Substitutions in a minibinder against RimM

A leucine on a strand of the target stood out in this site: the starting binder both packed against its side chain and hydrogen-bonded to its backbone. The target was the ribosome maturation factor RimM from Myxococcia, and the binder was a 65-residue minibinder. All structures and changes in binding described here were computed, not measured.

Target sequence: MKVPVTRDAEAVSWIELGVVAKPHGVSGELRIHVFNPESTLLQELGDVFLLGGDDEEPALVEILSTRPGPKCLLMRLAGVDSRDDAEALRGYLLCVPREALPPLEEGEFYHADLIGLEAFEGAEPIGKVIGVIDYPSVECLKIEVPGGFLEVPMLPEWLERVDTEEGKVHLRRLEEIPLQRRRG

Starting design: NNYSKITDYEFFKIFQRTKRAFYEENPDKERGLPIGKRMYRLMRRTKEEGLSLEEIEKEILKILQ

In silico complex, binder last:
């Protein structure tokens, strides 16, 4: 007889890093589809949470190794030693709690925290962050706006502040930023 | 020991340090999903209770054994 599960007081805020696409080979290696190909967190963390279905408890699992694969990250997890083990994990998410990431220096943000924020200039909503672009000298927010998108440098001249609690980013001097039209 | 709640970052640091030391001495001990679920439960417990750093380390070691 199962003991009833008491609901925890607060849900964990998960950052989703990737998903198990399928087994690789016969010894338990996994093909991971990495959601943000610019991120190296999965190669750096050492441990990750596996999230399956809504009624299955998350599990903190050691990442034994990673290596590049064709359009994927190949990964070995502790305790996943056979193709059957790997197949059982198909569709599982690889996540980390937001609070488990290293503290950021002032002005630093993880790209995943920026995507989806509503962009404002003063009180005026102007669009939504749909990506982050890494140029050699500066990172830029890619902001979807009517007619196309803006590439806004993440520098104090144009980035006033980021408010992840309200889901907003506050920009300024956007008259200096050229509108990029969608291709085609 | 402080009875303040720790952050998930601090839990991760304690967990990783404790795990590394344990497996250096016990390289053949089992790893895997059942241990991982117990670690998740402990992490949740540390957000709800004011466990000291020593108590958290002890609980991690219990799970690894």
């Amino acid at each position: 007889m199962k003991v009833p599960v008491t609901r925890d007081a607060e849900a964990v805020s998960w950052i989703e890093l990737g998903v198990v696409a399928k087994p690789h080979g016969v010894s338990g290696e996994l093909r991971i589809h990495v959601f943000n190909p610019e991120s190296t967190l999965l190669q750096e963390l050492g441990d990750v949470f596996l999230l399956g279905g809504d009624d299955e408890e998350p599990a903190l699992v050691e990442i034994l190794s990673t290596r590049p694969g064709p359009k994927c990250l190949l990964m070995r997890l502790a305790g996943v030693d056979s193709r059957d083990d790997a197949e059982a994990l198909r569709g599982y998410l690889l996540c980390v709690p937001r609070e488990a990431l290293p503290p950021l220096e002032e002005g630093e943000f993880y790209h995943a925290d920026l995507i989806g924020l509503e962009a404002f200039e003063g009180a005026e909503p102007i669009g939504k962050v749909i990506g982050v672009i890494d140029y050699p000298s500066v990172e830029c927010l890619k902001i979807e706006v009517p007619g196309g998108f803006l590439e806004v440098p993440m520098l104090p001249e144009w980035l006033e502040r980021v408010d992840t609690e309200e889901g907003k980013v506050h920009l300024r001097r956007l008259e200096e930023i050229p509108l990029q039209r969608r291709r085609g | 020991n402080n009875y303040s709640k720790i952050t998930d970052y601090e839990f991760f640091k304690i967990f990783q340090r404790t795990k590394r030391a344990f497996y250096e001495e016990n390289p053949d001990k089992e790893r895997g999903l059942p241990i991982g679920k117990r670690m998740y439960r402990l992490m949740r417990r540390t957000k709800e209770e004011g466990l000291s750093l020593e108590e958290i380390e002890k609980e991690i070691l219990k799970i690894l054994q």

That leucine, Leu60, met binder Phe12 and Phe15 from the first helix, and Gly36 and Met39 from the second. Each round altered the running best, initially the starting design, and only substitutions that ranked higher were carried forward.

Round 1 changed aspartate 8 and methionine 43 to phenylalanine. Asp8 had touched target Ala100 and the like-charged Glu99, while Met43 lay against target Phe49 and Pro97. The variant ranked far lower. It could not be placed reliably on the target; the rings may have crowded the interface, though neither was tested alone.

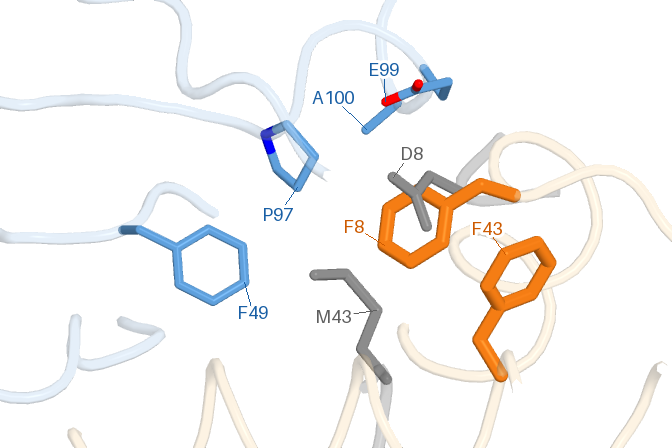
Aspartate 8 and methionine 43 to phenylalanine near target Phe49, Pro97 and Glu99, with old side chains gray, new ones orange and target residues blue. Only one of the repeated predictions is pictured each time, with dashes for its possible hydrogen bonds; the text counts only contacts that most of the models share.

Round 2 took arginine 44 to phenylalanine in the second helix. The arginine had hydrogen-bonded to the backbone of target Glu10 and rested on target Val12. The substitution was expected to reduce affinity. The ring found no lasting contact, so it probably gave up the hydrogen bond for nothing in return.

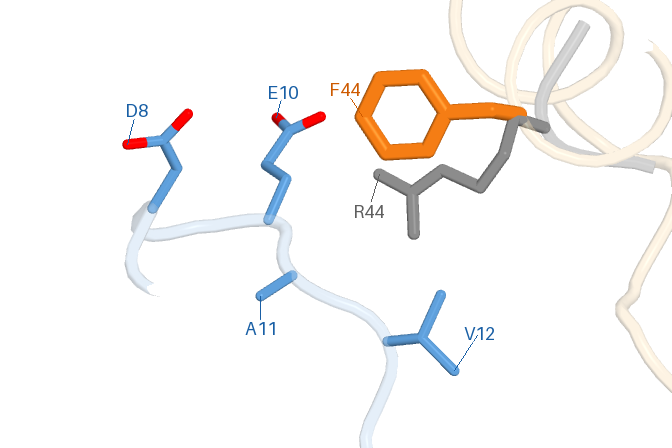
Arginine 44 to phenylalanine, beside target Glu10 and Val12.

Round 3 paired aspartate 8 to arginine with phenylalanine 12 to tyrosine. Asp8 had sat by target Glu99, and Phe12 among target Asp47, Phe49, Leu60 and Ala100. The pair ranked far lower, and its binding position was uncertain. Arginine might have suited the nearby acid, but its length, or a hydroxyl forced into a largely nonpolar patch, may have outweighed that.

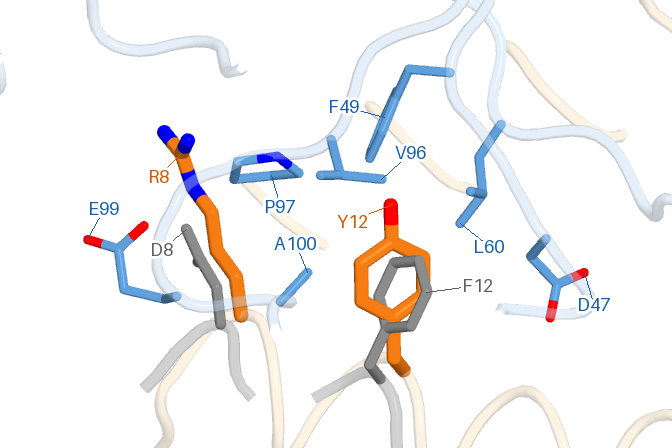
Aspartate 8 to arginine and phenylalanine 12 to tyrosine, with target Phe49, Leu60 and Glu99.

Round 4 changed glycine 32 to methionine in the loop before the second helix, where it had grazed target Ala78 and Gly79. This ranked lower. No dependable pose emerged, perhaps because the loop needed glycine's small size or backbone freedom.

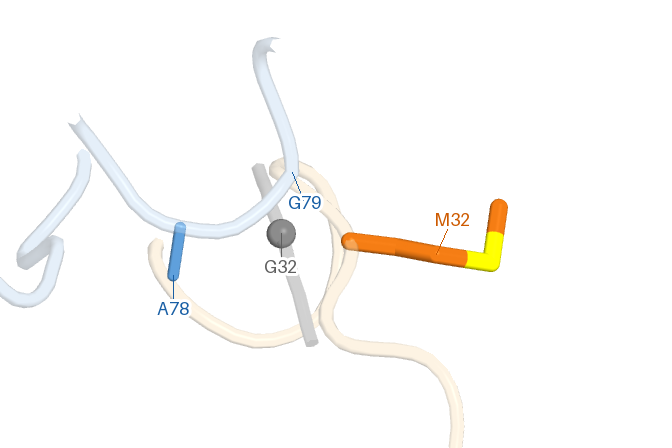
Glycine 32 to methionine, near target Ala78 and Gly79.

Round 5 tried phenylalanine 11 to leucine, at a first-helix position without consistent target contact. The variant ranked higher and became the running best. Leu11 had no regular partner either, but binder Leu33 now packed against target Leu50 and Leu89, and binder Gln16 against target Asp47, while binder Phe12 and Phe15 each lost some packing. The smaller side chain may have let the helices settle differently.

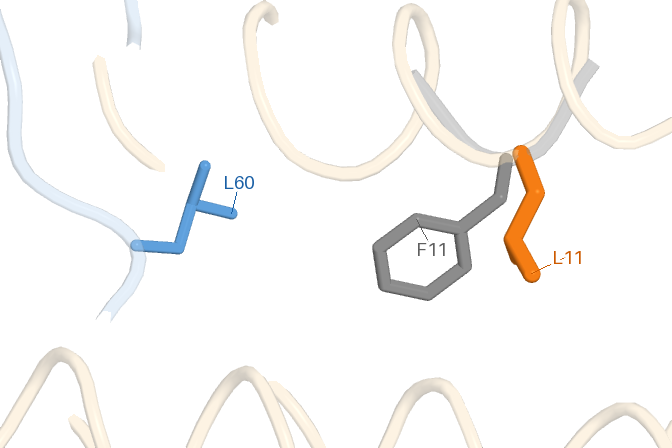
Phenylalanine 11 to leucine, with target Leu60.

Round 6 changed phenylalanine 15, which had leaned on target Leu60, to methionine. This was expected to enhance affinity greatly, and it was kept. Met15 still touched Leu60, but the binder shifted, and its Asp8 left target Glu99 for Val12 and Pro97. A flexible nonpolar chain plausibly fitted the leucine better than a rigid ring, allowing a pose with less charge repulsion.

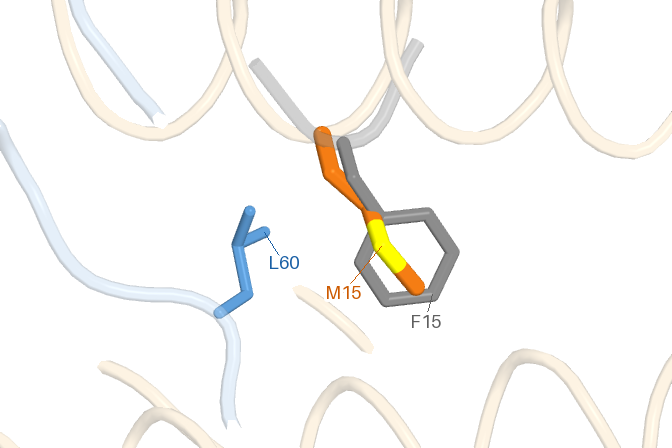
Phenylalanine 15 to methionine at target Leu60, with the old binder laid onto the new pose.

In round 7, binder glutamate 57 went to lysine in the third helix, where it had held no stable target contact. The charge reversal ranked lower. Lys57 also stayed unengaged, while the pose moved, bringing binder Lys19 and Tyr23 against target Glu62 and parting binder Glu10 from target Ala112. These contacts did not explain the result.

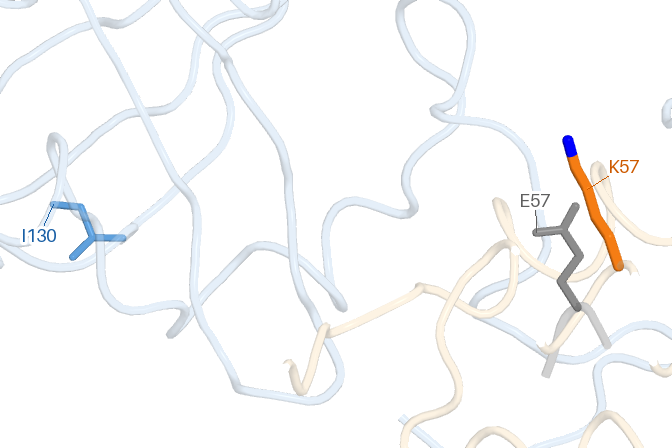
Glutamate 57 to lysine, with target Ile130.

Round 8 combined arginine 44 to isoleucine with serine 52 to threonine. Arg44 had bonded to the backbone of target Glu10, whereas Ser52, in the loop after the second helix, had no steady partner. The variant ranked higher, and both substitutions joined the running best. Ile44 only brushed target Val12, but Thr52 packed against target Lys2 and Val3. In the shifted pose, binder Ser4 made a backbone hydrogen bond with target Thr6, and binder Lys5 and Ile6 lay against target Thr6 and Val5, respectively. Engaging this N-terminal stretch probably helped, although neither substitution could be credited alone.

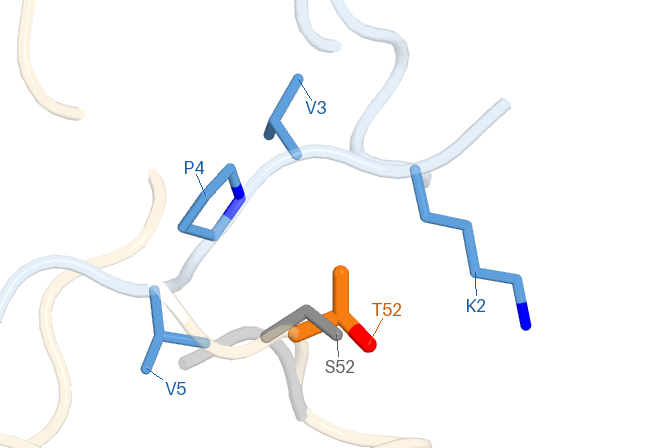
Serine 52 to threonine by target Lys2 and Val3, with the old binder overlaid on the new pose.

Round 9 took glycine 32, then in slight contact with target Leu60, Ala78 and Gly79, to isoleucine. A large reduction in affinity was expected. Ile32 found no partner, and its neighbor Leu33 came off target Leu50, suggesting that the branched side chain distorted the loop.

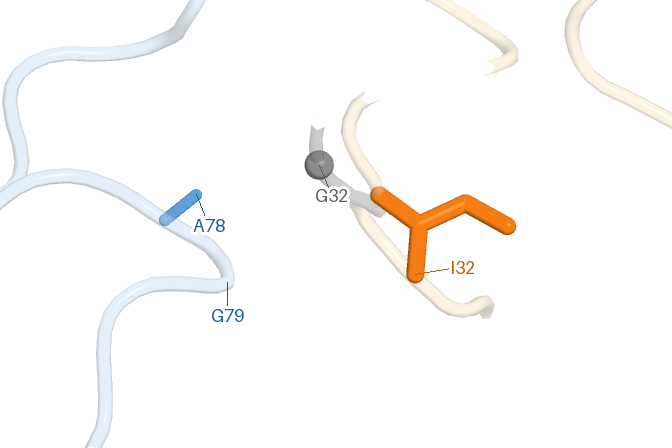
Glycine 32 to isoleucine, near target Ala78 and Gly79.

Round 10 changed glycine 36 to alanine, where the second helix had made a backbone-to-backbone hydrogen bond with target Leu60. The design ranked far lower and had no reliable placement. Alanine usually suits a helix, but so close an approach probably left no room even for a methyl group.

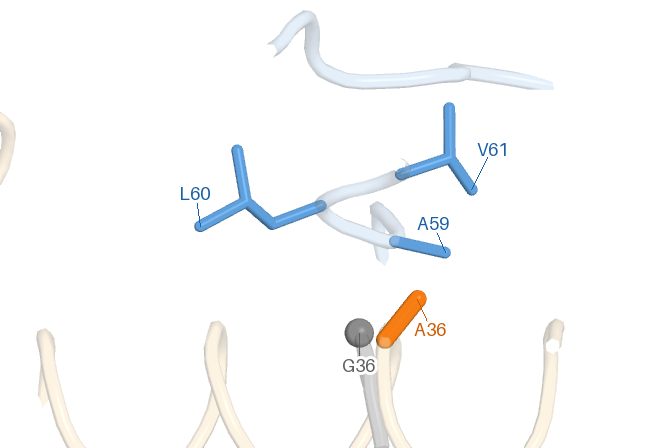
Glycine 36 to alanine, beside target Ala59, Leu60 and Val61.

Round 11 tested glycine 32 to phenylalanine, at the same light contact with target Leu60, Ala78 and Gly79. It ranked far lower. The ring gained no hold, binder Leu33 lost target Leu50 and Val61, and binder Met43 lost a backbone hydrogen bond to target Arg7. Flexible, branched and aromatic replacements had all fared worse, consistent with a loop that needed glycine.

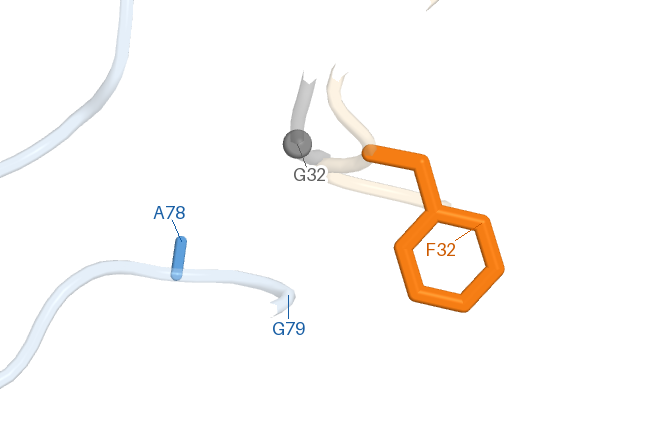
Glycine 32 to phenylalanine, near target Ala78 and Gly79.

Round 12 joined aspartate 8 to asparagine with lysine 19 to methionine. These first-helix residues had formed salt bridges with target Arg7 and Asp47, respectively. Together the substitutions were expected to reduce affinity sharply. Asn8 hydrogen-bonded to target Glu99, Met19 merely skimmed target Leu60, and the binder's N-terminal loop lost contacts with target Val5 and Thr6. Removing the salt bridges likely let the pose slip, though their shares were not separated.

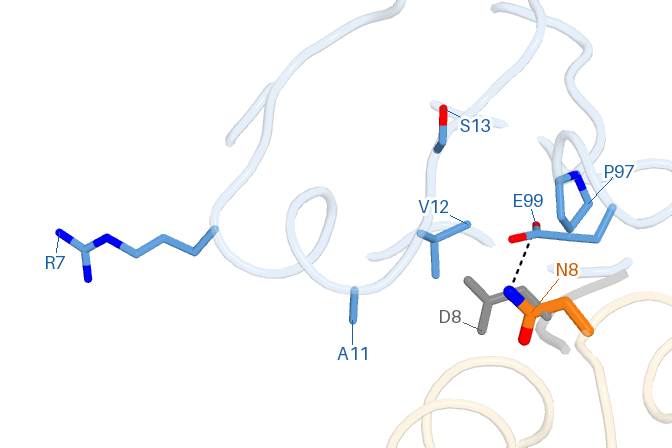
Aspartate 8 to asparagine, among target Arg7, Pro97 and Glu99.

Round 13 changed isoleucine 6 to histidine and aspartate 8 to tyrosine. Ile6 had packed against target Val5 and Arg7 and paired its backbone with target Thr6; Asp8 had bridged to Arg7. The variant ranked far lower. His6 was disengaged, Tyr8 lay on target Pro97 and Glu99, and binder Ser4 and Lys5 left target Thr6. Either substitution could have loosened the hold on the target's N-terminus.

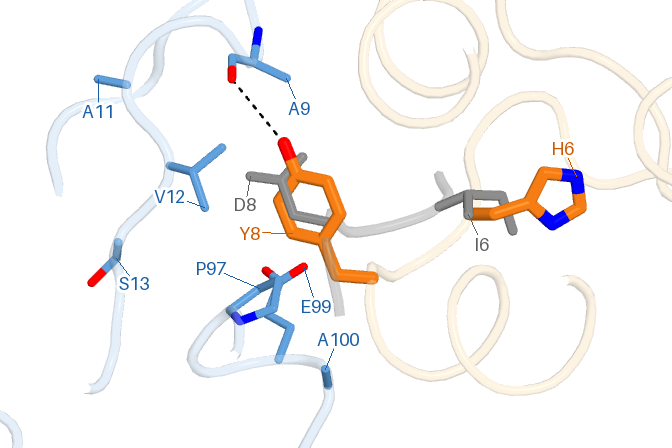
Isoleucine 6 to histidine and aspartate 8 to tyrosine, with target Val12, Pro97 and Glu99.

In round 14, leucine 53 went to arginine in the third helix, where it had just reached target Val5. The design ranked lower. Arg53 made no persistent contact, and as the pose moved, binder residues 4 to 6 lost contacts with target Val5 and Thr6. The leucine may have supported that arrangement despite its light touch.

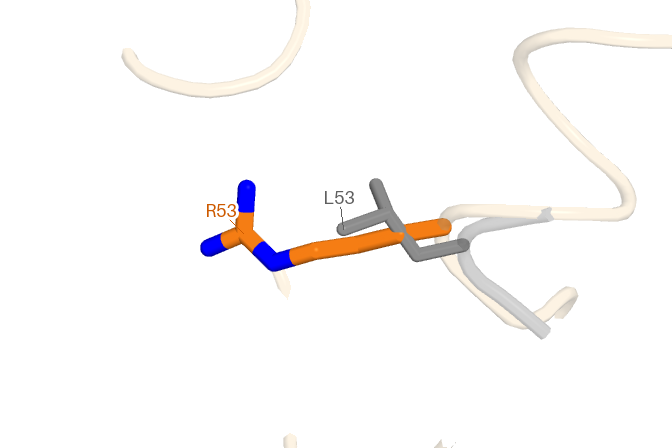
Leucine 53 to arginine, with the old binder superimposed on the new pose.

Round 15 changed lysine 37 to isoleucine in the second helix. The lysine had formed a salt bridge with target Glu56 and touched target Ala59. Affinity was expected to fall. Ile37 kept Ala59 and reached target Glu57, but nonpolar packing beside this acidic loop apparently did not replace the charge pair.

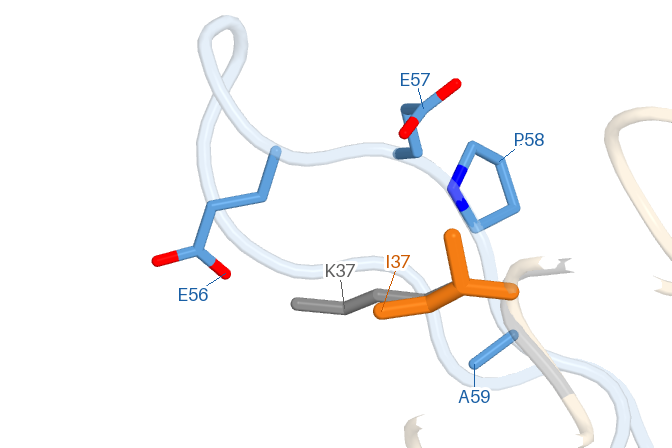
Lysine 37 to isoleucine, beside target Glu56, Glu57 and Ala59.

Round 16 combined glutamate 10 to tryptophan with leucine 33 to lysine. Binder Glu10 had lacked a steady partner, while Leu33 had rested on target Leu50 and Val61. The pair ranked far lower. Trp10 reached target His111, but Lys33 held nothing, and the shifted binder lost contacts with target Val5 and Thr6. Putting a charge at a nonpolar contact was a plausible cause, though the tryptophan may have contributed.

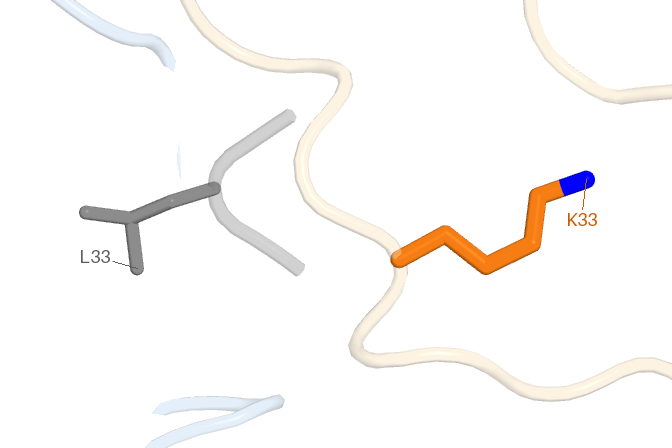
Leucine 33 to lysine, with the old binder laid onto the new pose.

The best design overall came from round 8. It carried phenylalanine 11 to leucine, phenylalanine 15 to methionine, arginine 44 to isoleucine and serine 52 to threonine, and ranked far higher than the start, with a confidently predicted interface.

Final design: NNYSKITDYELFKIMQRTKRAFYEENPDKERGLPIGKRMYRLMIRTKEEGLTLEEIEKEILKILQ

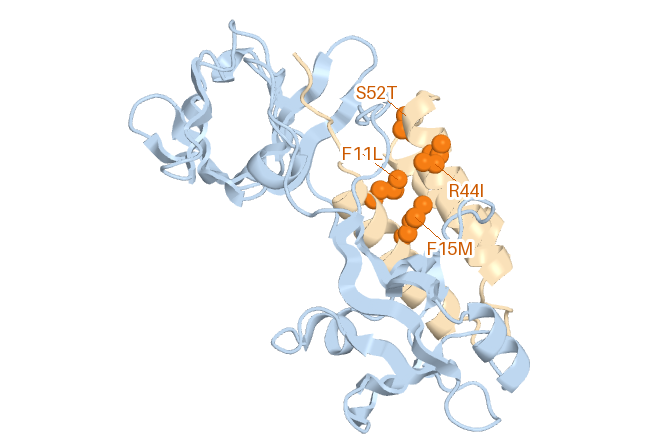
The final complex, with the target pale blue, the binder pale orange and side chains that differ from the start as orange spheres.

The predictions favored a nonpolar center over target Leu60 and Phe49, built from binder Phe12, Met15, Met39, Tyr40 and Met43, with Leu33 against target Leu50 and Val61. Methionine was preferred to phenylalanine at position 15, as was leucine at 11. Around this center they favored complementary charges: binder Asp8 with target Arg7, and binder Lys19, Arg31, Lys37 and Arg41 with target Asp47, Glu62, Glu56 and Glu57, respectively. They also favored holding the target's N-terminal stretch through backbone pairing and the packing of binder Ile6 and Thr52, with leucine retained at 53. They disfavored added side chains at Gly32 and Gly36, an aromatic ring at 44, and variants that removed salt bridges or put polar groups at positions 6, 12 or 33, although those three positions were only changed alongside others.